# Reading a minibinder's interface with proteasome subunit PSMD4

## The starting design and its site

The starting design was an 80-residue minibinder against 26S proteasome non-ATPase regulatory subunit 4 (PSMD4). Every structure and outcome here reflects how a computational model saw the interface, and none was measured in a laboratory.

Target sequence, possibly a single domain: MVLESTIICVDNSDYMRNGDFLPSRLQAQQDAVSLICHSKIRSNPENNVGLLTLAKPEVLTTLTTDVGKLLSKLHQVQPKGYINLCTGIRVAHLALKHRQGKHHKMRIVIFVGSPVDDDDKEIVKLAKKFKKEKVCVDIVNFGEDAANTDKLTLFINTLNGKDGSG

Starting binder sequence: MSEEERRRFKERKLRIAERMAEAIESGDGEGFSSRLWLFFGKITFIRFMRFLSGGMTEEDREIVLRVLRRKIRELREELQ

Here is the predicted structure of the unmutated complex.
Amino acid sequence: MVLESTIICVDNSDYMRNGDFLPSRLQAQQDAVSLICHSKIRSNPENNVGLLTLAKPEVLTTLTTDVGKLLSKLHQVQPKGYINLCTGIRVAHLALKHRQGKHHKMRIVIFVGSPVDDDDKEIVKLAKKFKKEKVCVDIVNFGEDAANTDKLTLFINTLNGKDGSG
Amino acid sequence: MSEEERRRFKERKLRIAERMAEAIESGDGEGFSSRLWLFFGKITFIRFMRFLSGGMTEEDREIVLRVLRRKIRELREELQ
């Protein structure tokens, strides 16, 4: 059974007050994060999960198996400012590397509910680094499709080796 | 947004929705490489999160696939 360390990056920007995902983008995201945390630990009790925010990026909880701690920190998240995707992903990567010497599969789950303004060249640079280091990334894009789909597709395609170099 | 840009955006959404449906049809998503997920409403959002976490029920699968296949069909018609 594959042992996995997962960092969940939540969008805590001001955009998360929008009610187009009822009751708000924030609450819909927090419900989804709660589900992921419970399911990851239930599927393998040795799985661990960490939590960070993307607006003024900071680690809320380092990798832990304690779902109660994760949810307690999650409920403290308040919307403020705008996300910095690349900085948040770098922080997530550092948090995963604290587990050096263990054979955990590394995964980042990123919730994006607001416009991403990061430069395409920085996004590609990070994706290439994550490809080399075998970090798997799931991006949950909701709410700002028109603004984000091209950038996020570029990131994921580059990470998967389909970066459009041909 | 120009008409050409709008069309390319729809084409990209279509491809993402098709990949989402393929992932769900093939079974559990554990071990999948990196993925981009688009969501069209809270009900599908919550049910799809169970797929990412390995806990999708057969009911969840049926509902999410129905919604995705409808959206795929709509996008294909808009692109004709």

The binder laid its strand, R35 to F39, alongside a target strand, forming backbone hydrogen bonds with target V137, I139 and N141. From helix 1, binder F9 rested on target D145, A146 and T149, while binder R12 and K13 formed salt bridges with target D150 and D145, respectively. From helix 2, binder F45 and M49 covered a hydrophobic patch that included target A32, F111 and V140.

Each step made substitutions in the template, meaning the best binder so far, and was judged against it.

## Helix 1 and the loops

Step 1, F9Y, left predicted affinity about the same. Tyrosine kept the phenylalanine's contacts with target D145, A146 and T149 and added a hydrogen bond to D145. Such a bond competes with water, which may explain why it brought no clear benefit. The template kept F9.

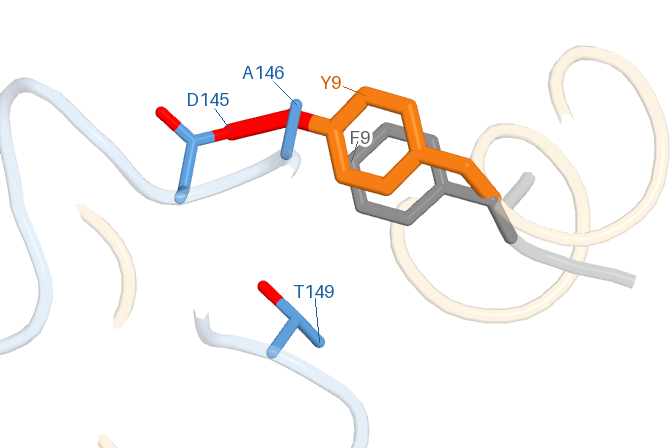
F9Y beside target D145, A146 and T149, with the old side chain in gray, the new one in orange and target residues in blue. In every panel, a dashed line is a polar contact in that particular model; a bond that most other predictions lack is treated as absent in the text.

In step 2, F9L increased predicted affinity and was carried forward. Leucine stayed against target A146 and T149 but gave up D145, and elsewhere binder K42 met target L22. Taken with the tyrosine result, this suggested that a compact aliphatic group suited this helical surface better than an aromatic ring.

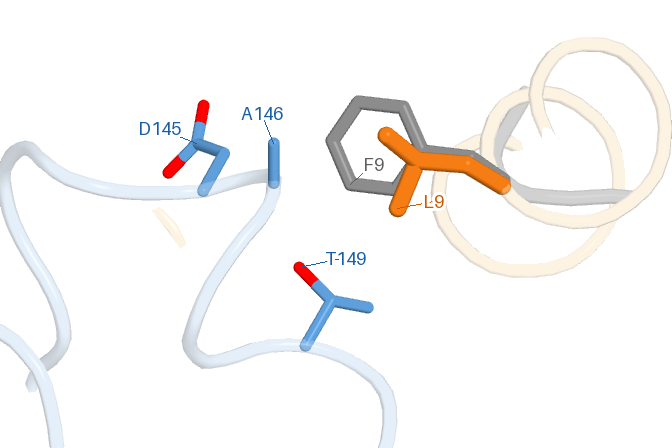
F9L with target D145, A146 and T149.

Step 3 introduced G55I, which outperformed the template in silico and was kept. The glycine, in the loop after helix 2, had made no lasting target contact, and isoleucine only grazed target L35. A little hydrophobic contact or a less flexible loop may have helped.

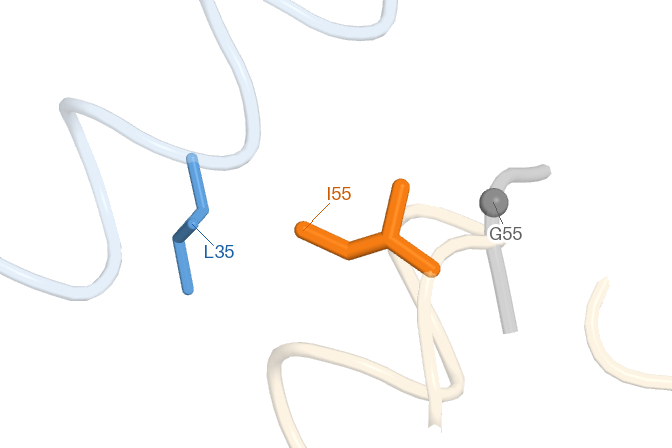
G55I near target L35.

With E30Q in step 4, predicted affinity was higher, and the variant became the template. The substitution removed a negative charge from the loop before the binder's strand. Neither residue touched the target consistently, so the contacts did not explain the gain.

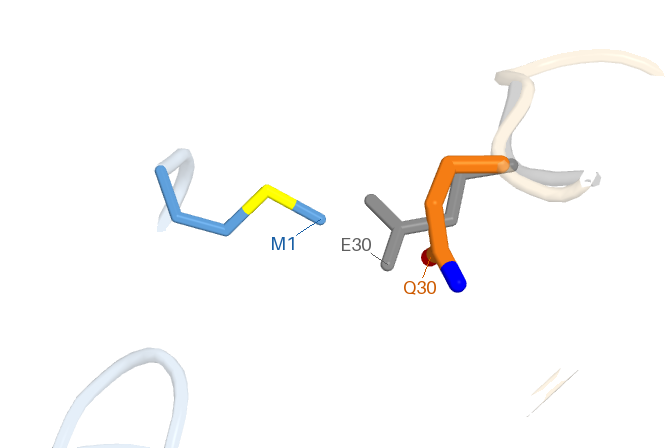
E30Q with target M1.

## The strand and the region around helix 2

Step 5, R35E, lowered predicted affinity sharply and was discarded. Binder R35 had paired through its backbone with target V137 and I139, whereas the variant could not be placed on the target with confidence. In the starting design, this arginine had also formed a salt bridge with target D138. Glutamate may therefore have been repelled by that aspartate, although the uncertain structure could not confirm it.

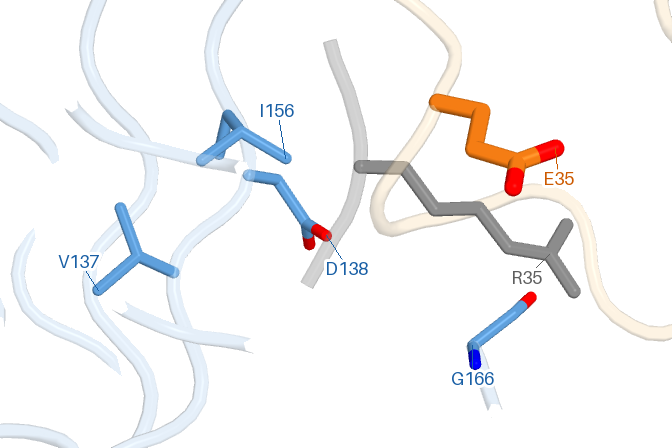
R35E with target V137, D138, I156 and G166.

L52V, in step 6, underperformed by a wide margin in silico, so L52 stayed. This helix 2 position had no stable target contact before or after, leaving no direct explanation. Valine branches close to the backbone and generally suits helices less well than leucine, so the cost may have arisen within the binder's own fold.

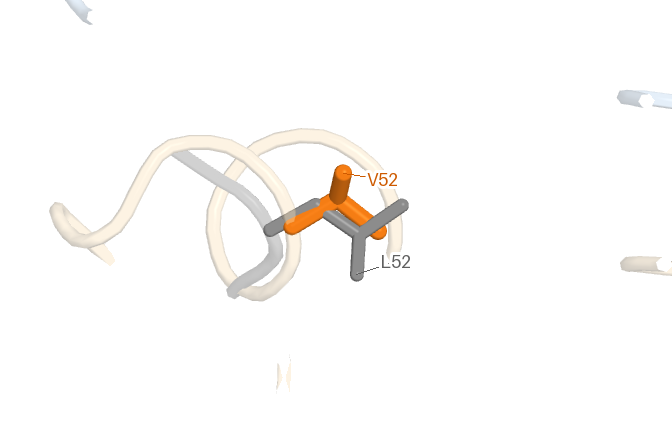
L52V, with no target residue near enough to be drawn.

In step 7, F40W gave higher predicted affinity and entered the template. In the loop just past the strand, phenylalanine had only brushed target D145, while tryptophan formed a hydrogen bond with it. The indole ring offers an NH donor that phenylalanine lacks, a plausible advantage beside an aspartate. The gain came even though binder W37 lost its contact with target V140.

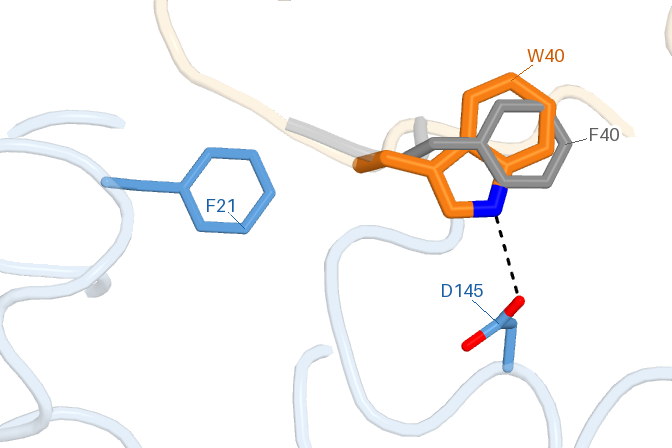
F40W with target F21 and D145.

Step 8 tried L38F, and predicted affinity decreased steeply. From the binder's strand, leucine had lain against target N141 and T149. Phenylalanine retained both and reached target D145 as well, but binder R35 now sat near the like-charged target R107, and binder I46 lost target A32. The larger ring may have shifted the binder's seating. The template kept L38.

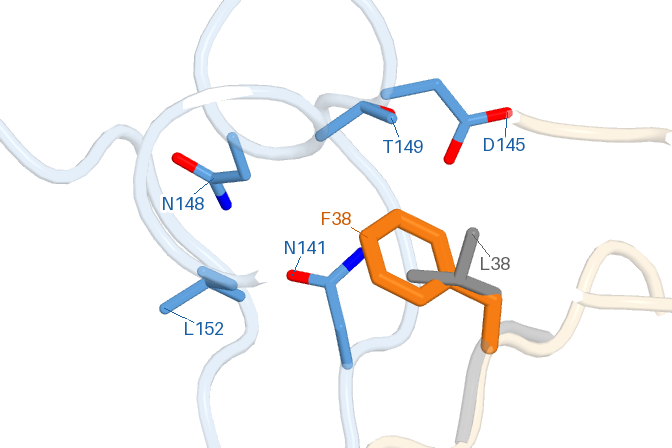
L38F among target N141, D145, N148, T149 and L152.

## Helix 2 and the loop beyond it

Predicted affinity was far lower with I55P in step 9, and I55 was retained. Isoleucine's light contacts with target L35 and R42 disappeared, as did the backbone hydrogen bond between binder F39 and target G143. Proline restricts the backbone and has no amide hydrogen, so it may have forced an unsuitable loop shape. Since isoleucine had outperformed glycine here, the kind of restraint seemed to matter more than stiffness alone.

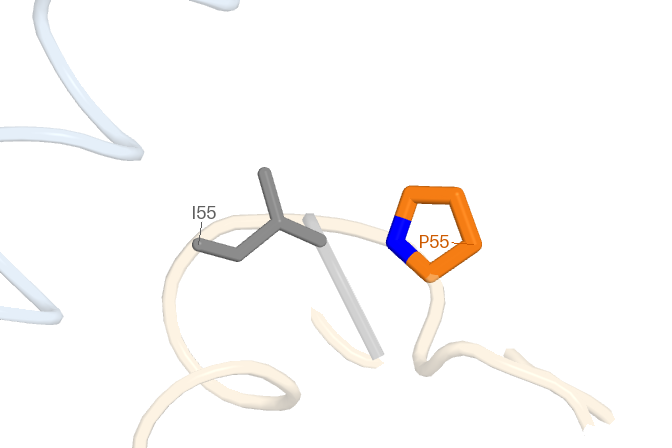
I55P, with the old binder laid onto the new pose and no target residue near enough to be drawn.

Step 10, R50Q, strongly underperformed the template in silico and was dropped. Glutamine sat more fully against target L35 than arginine had, yet the hydrogen bonds from binder F39 to target G143 and from binder W40 to target D145 were lost. Arginine's charge or its preference for helices may have helped position helix 2, but the local contact did not account for the decrease.

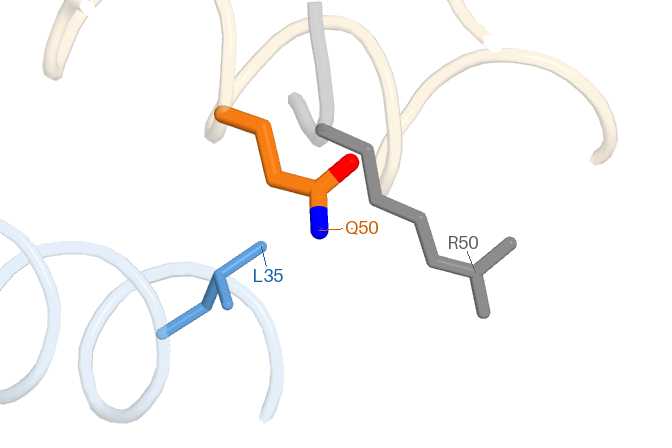
R50Q beside target L35.

In step 11, M49F caused a large decrease in predicted affinity. Methionine had rested on target A32 and V140, and phenylalanine extended that contact to target I36 and F111. Meanwhile, binder W40 lost its hydrogen bond to target D145, and binder K42 left target F21. A flexible methionine perhaps fitted this patch in a way that a rigid ring could not without displacing its neighbors. M49 remained.

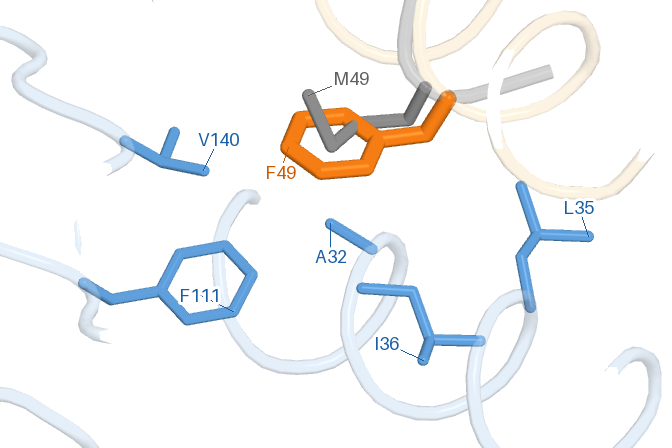
M49F against target A32, L35, I36, F111 and V140.

## The loops and the paired strands

Step 12 combined Q30L/S33R, and predicted affinity increased, so both were carried forward. In the loop leading into the strand, L30 settled against target D138, where glutamine had made no regular contact. Serine 33 had lightly touched target R107 and N160, and arginine instead skimmed target C136 and D138.

Binder W37 also gained a hydrogen bond to target D138 and contact with target V140, while binder W40 lost its hydrogen bond to target D145. Added packing or a positive charge near D138 could have helped, but neither substitution was tested alone on the previous template.

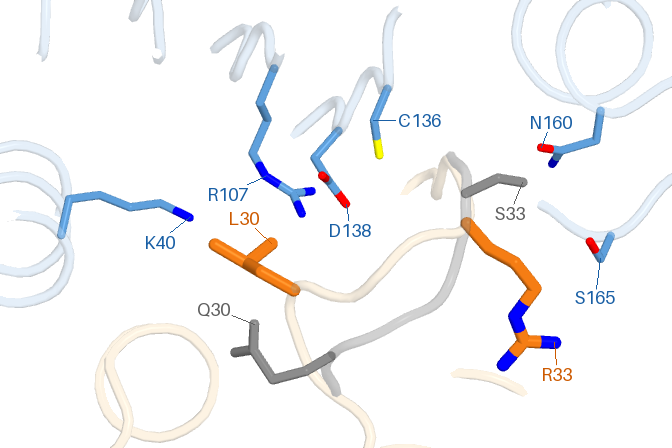
Q30L/S33R with target K40, R107, C136, D138, N160 and S165.

F39G/I55E, in step 13, lowered predicted affinity and was not kept. Glycine preserved the backbone bond to target N141, but lost the one to target G143 along with the ring's packing against target F21, V140 and F142. In the loop after helix 2, E55 formed a salt bridge with target R42. The lost hydrophobic contact may have outweighed the new charge pair, though the two effects could not be separated.

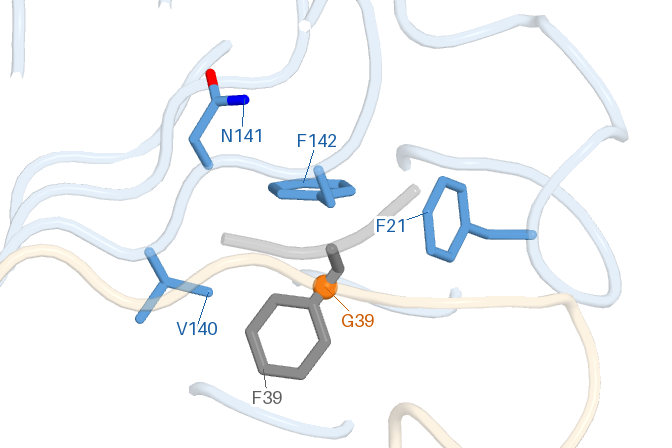
F39G with target F21, V140, N141 and F142.

Step 14, R33N, performed about as well as the template in silico, and R33 stayed. Asparagine made similarly faint contacts with target C136 and D138 and also reached target N160. A positive charge at position 33 thus appeared dispensable.

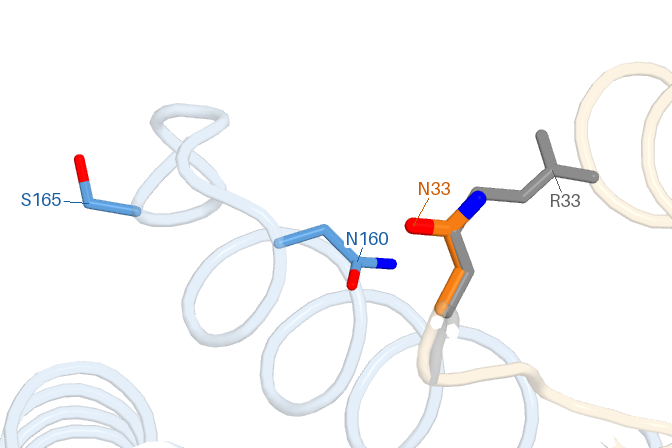
R33N near target N160 and S165.

With L38G in step 15, predicted affinity was much lower, and the template was unchanged. Leucine's packing against target N141 dwindled to a marginal touch, and binder F39 lost its backbone bond to target G143. Both phenylalanine and glycine had now fared poorly here, suggesting that the position needed a medium-sized side chain to support the strand without crowding it.

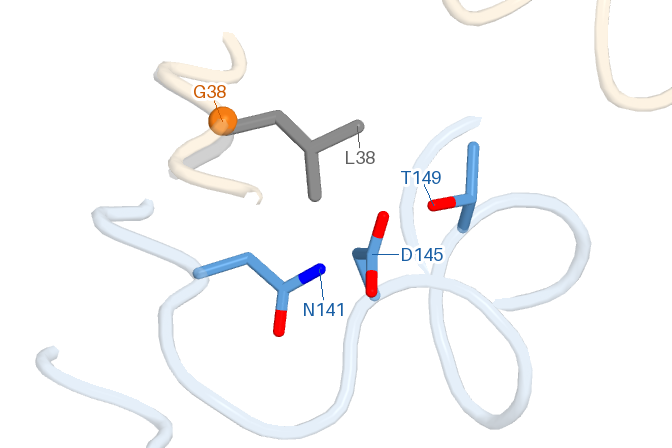
L38G with target N141, D145 and T149.

Step 16 made L36S, which decreased predicted affinity greatly and was rejected. Leucine had nestled against target I139 and L152, which the small, polar serine scarcely reached. Further along the strand, binder W37 lost target V140, and binder F39 lost target F142 and its bond to G143. Removing a hydrophobic anchor probably loosened the strand beyond the substituted position.

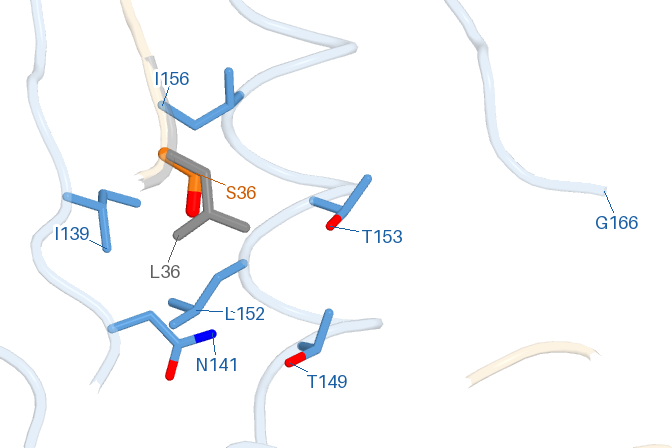
L36S with target I139, N141, T149, L152, T153, I156 and G166.

## The whole interface

The best design was the template from step 12, carrying F9L/E30L/S33R/F40W/G55I relative to the start. It far outperformed the starting design in silico, and its interface was predicted with confidence.

Final binder sequence: MSEEERRRLKERKLRIAERMAEAIESGDGLGFRSRLWLFWGKITFIRFMRFLSGIMTEEDREIVLRVLRRKIRELREELQ

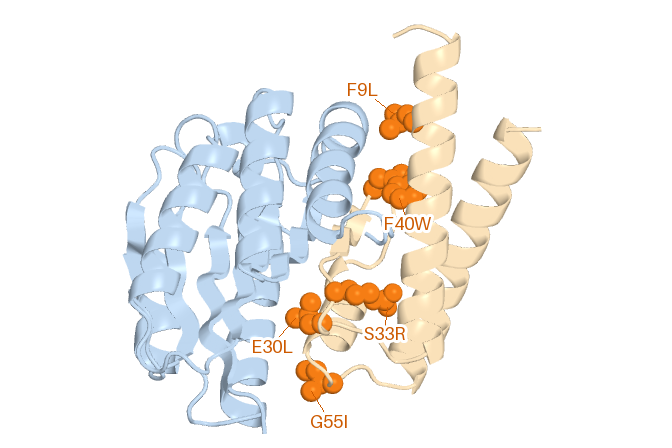
The final complex, with the target in pale blue, the binder in pale orange and the side chains that differ from the start as orange spheres.

## What this target wants from a binder

The predictions favored a binder strand paired with the backbone of target V137, I139, N141 and G143. Along it, they preferred arginine to glutamate at binder position 35, a hydrophobic leucine at 36 against target I139 and L152, and a medium-sized leucine at 38 against target N141. Aromatic binder residues W37 and F39 covered target V140, with F39 also reaching target F21 and F142.

In helix 2, binder F45 and a flexible M49 occupied the hydrophobic patch around target A32 and V140, and the predictions favored keeping binder R50 and L52 despite their sparse contacts. In helix 1, they preferred leucine to an aromatic ring at position 9, while basic R12 and K13 met target D150 and D145. In the binder's loops, the favored design had leucine at 30 beside target D138, tryptophan at 40 beside target D145 and isoleucine at 55, with either arginine or asparagine tolerated at 33.

The predictions argued against an acidic residue at binder position 35, glycine or serine in place of the strand's leucines, phenylalanine at 38 or 49, glutamine at 50, valine at 52 and proline at 55. Extra local contact was a poor guide when contacts elsewhere were lost, and the predicted gains all came from substitutions in helix 1 and the loops that left the strand and helix 2 sequences intact.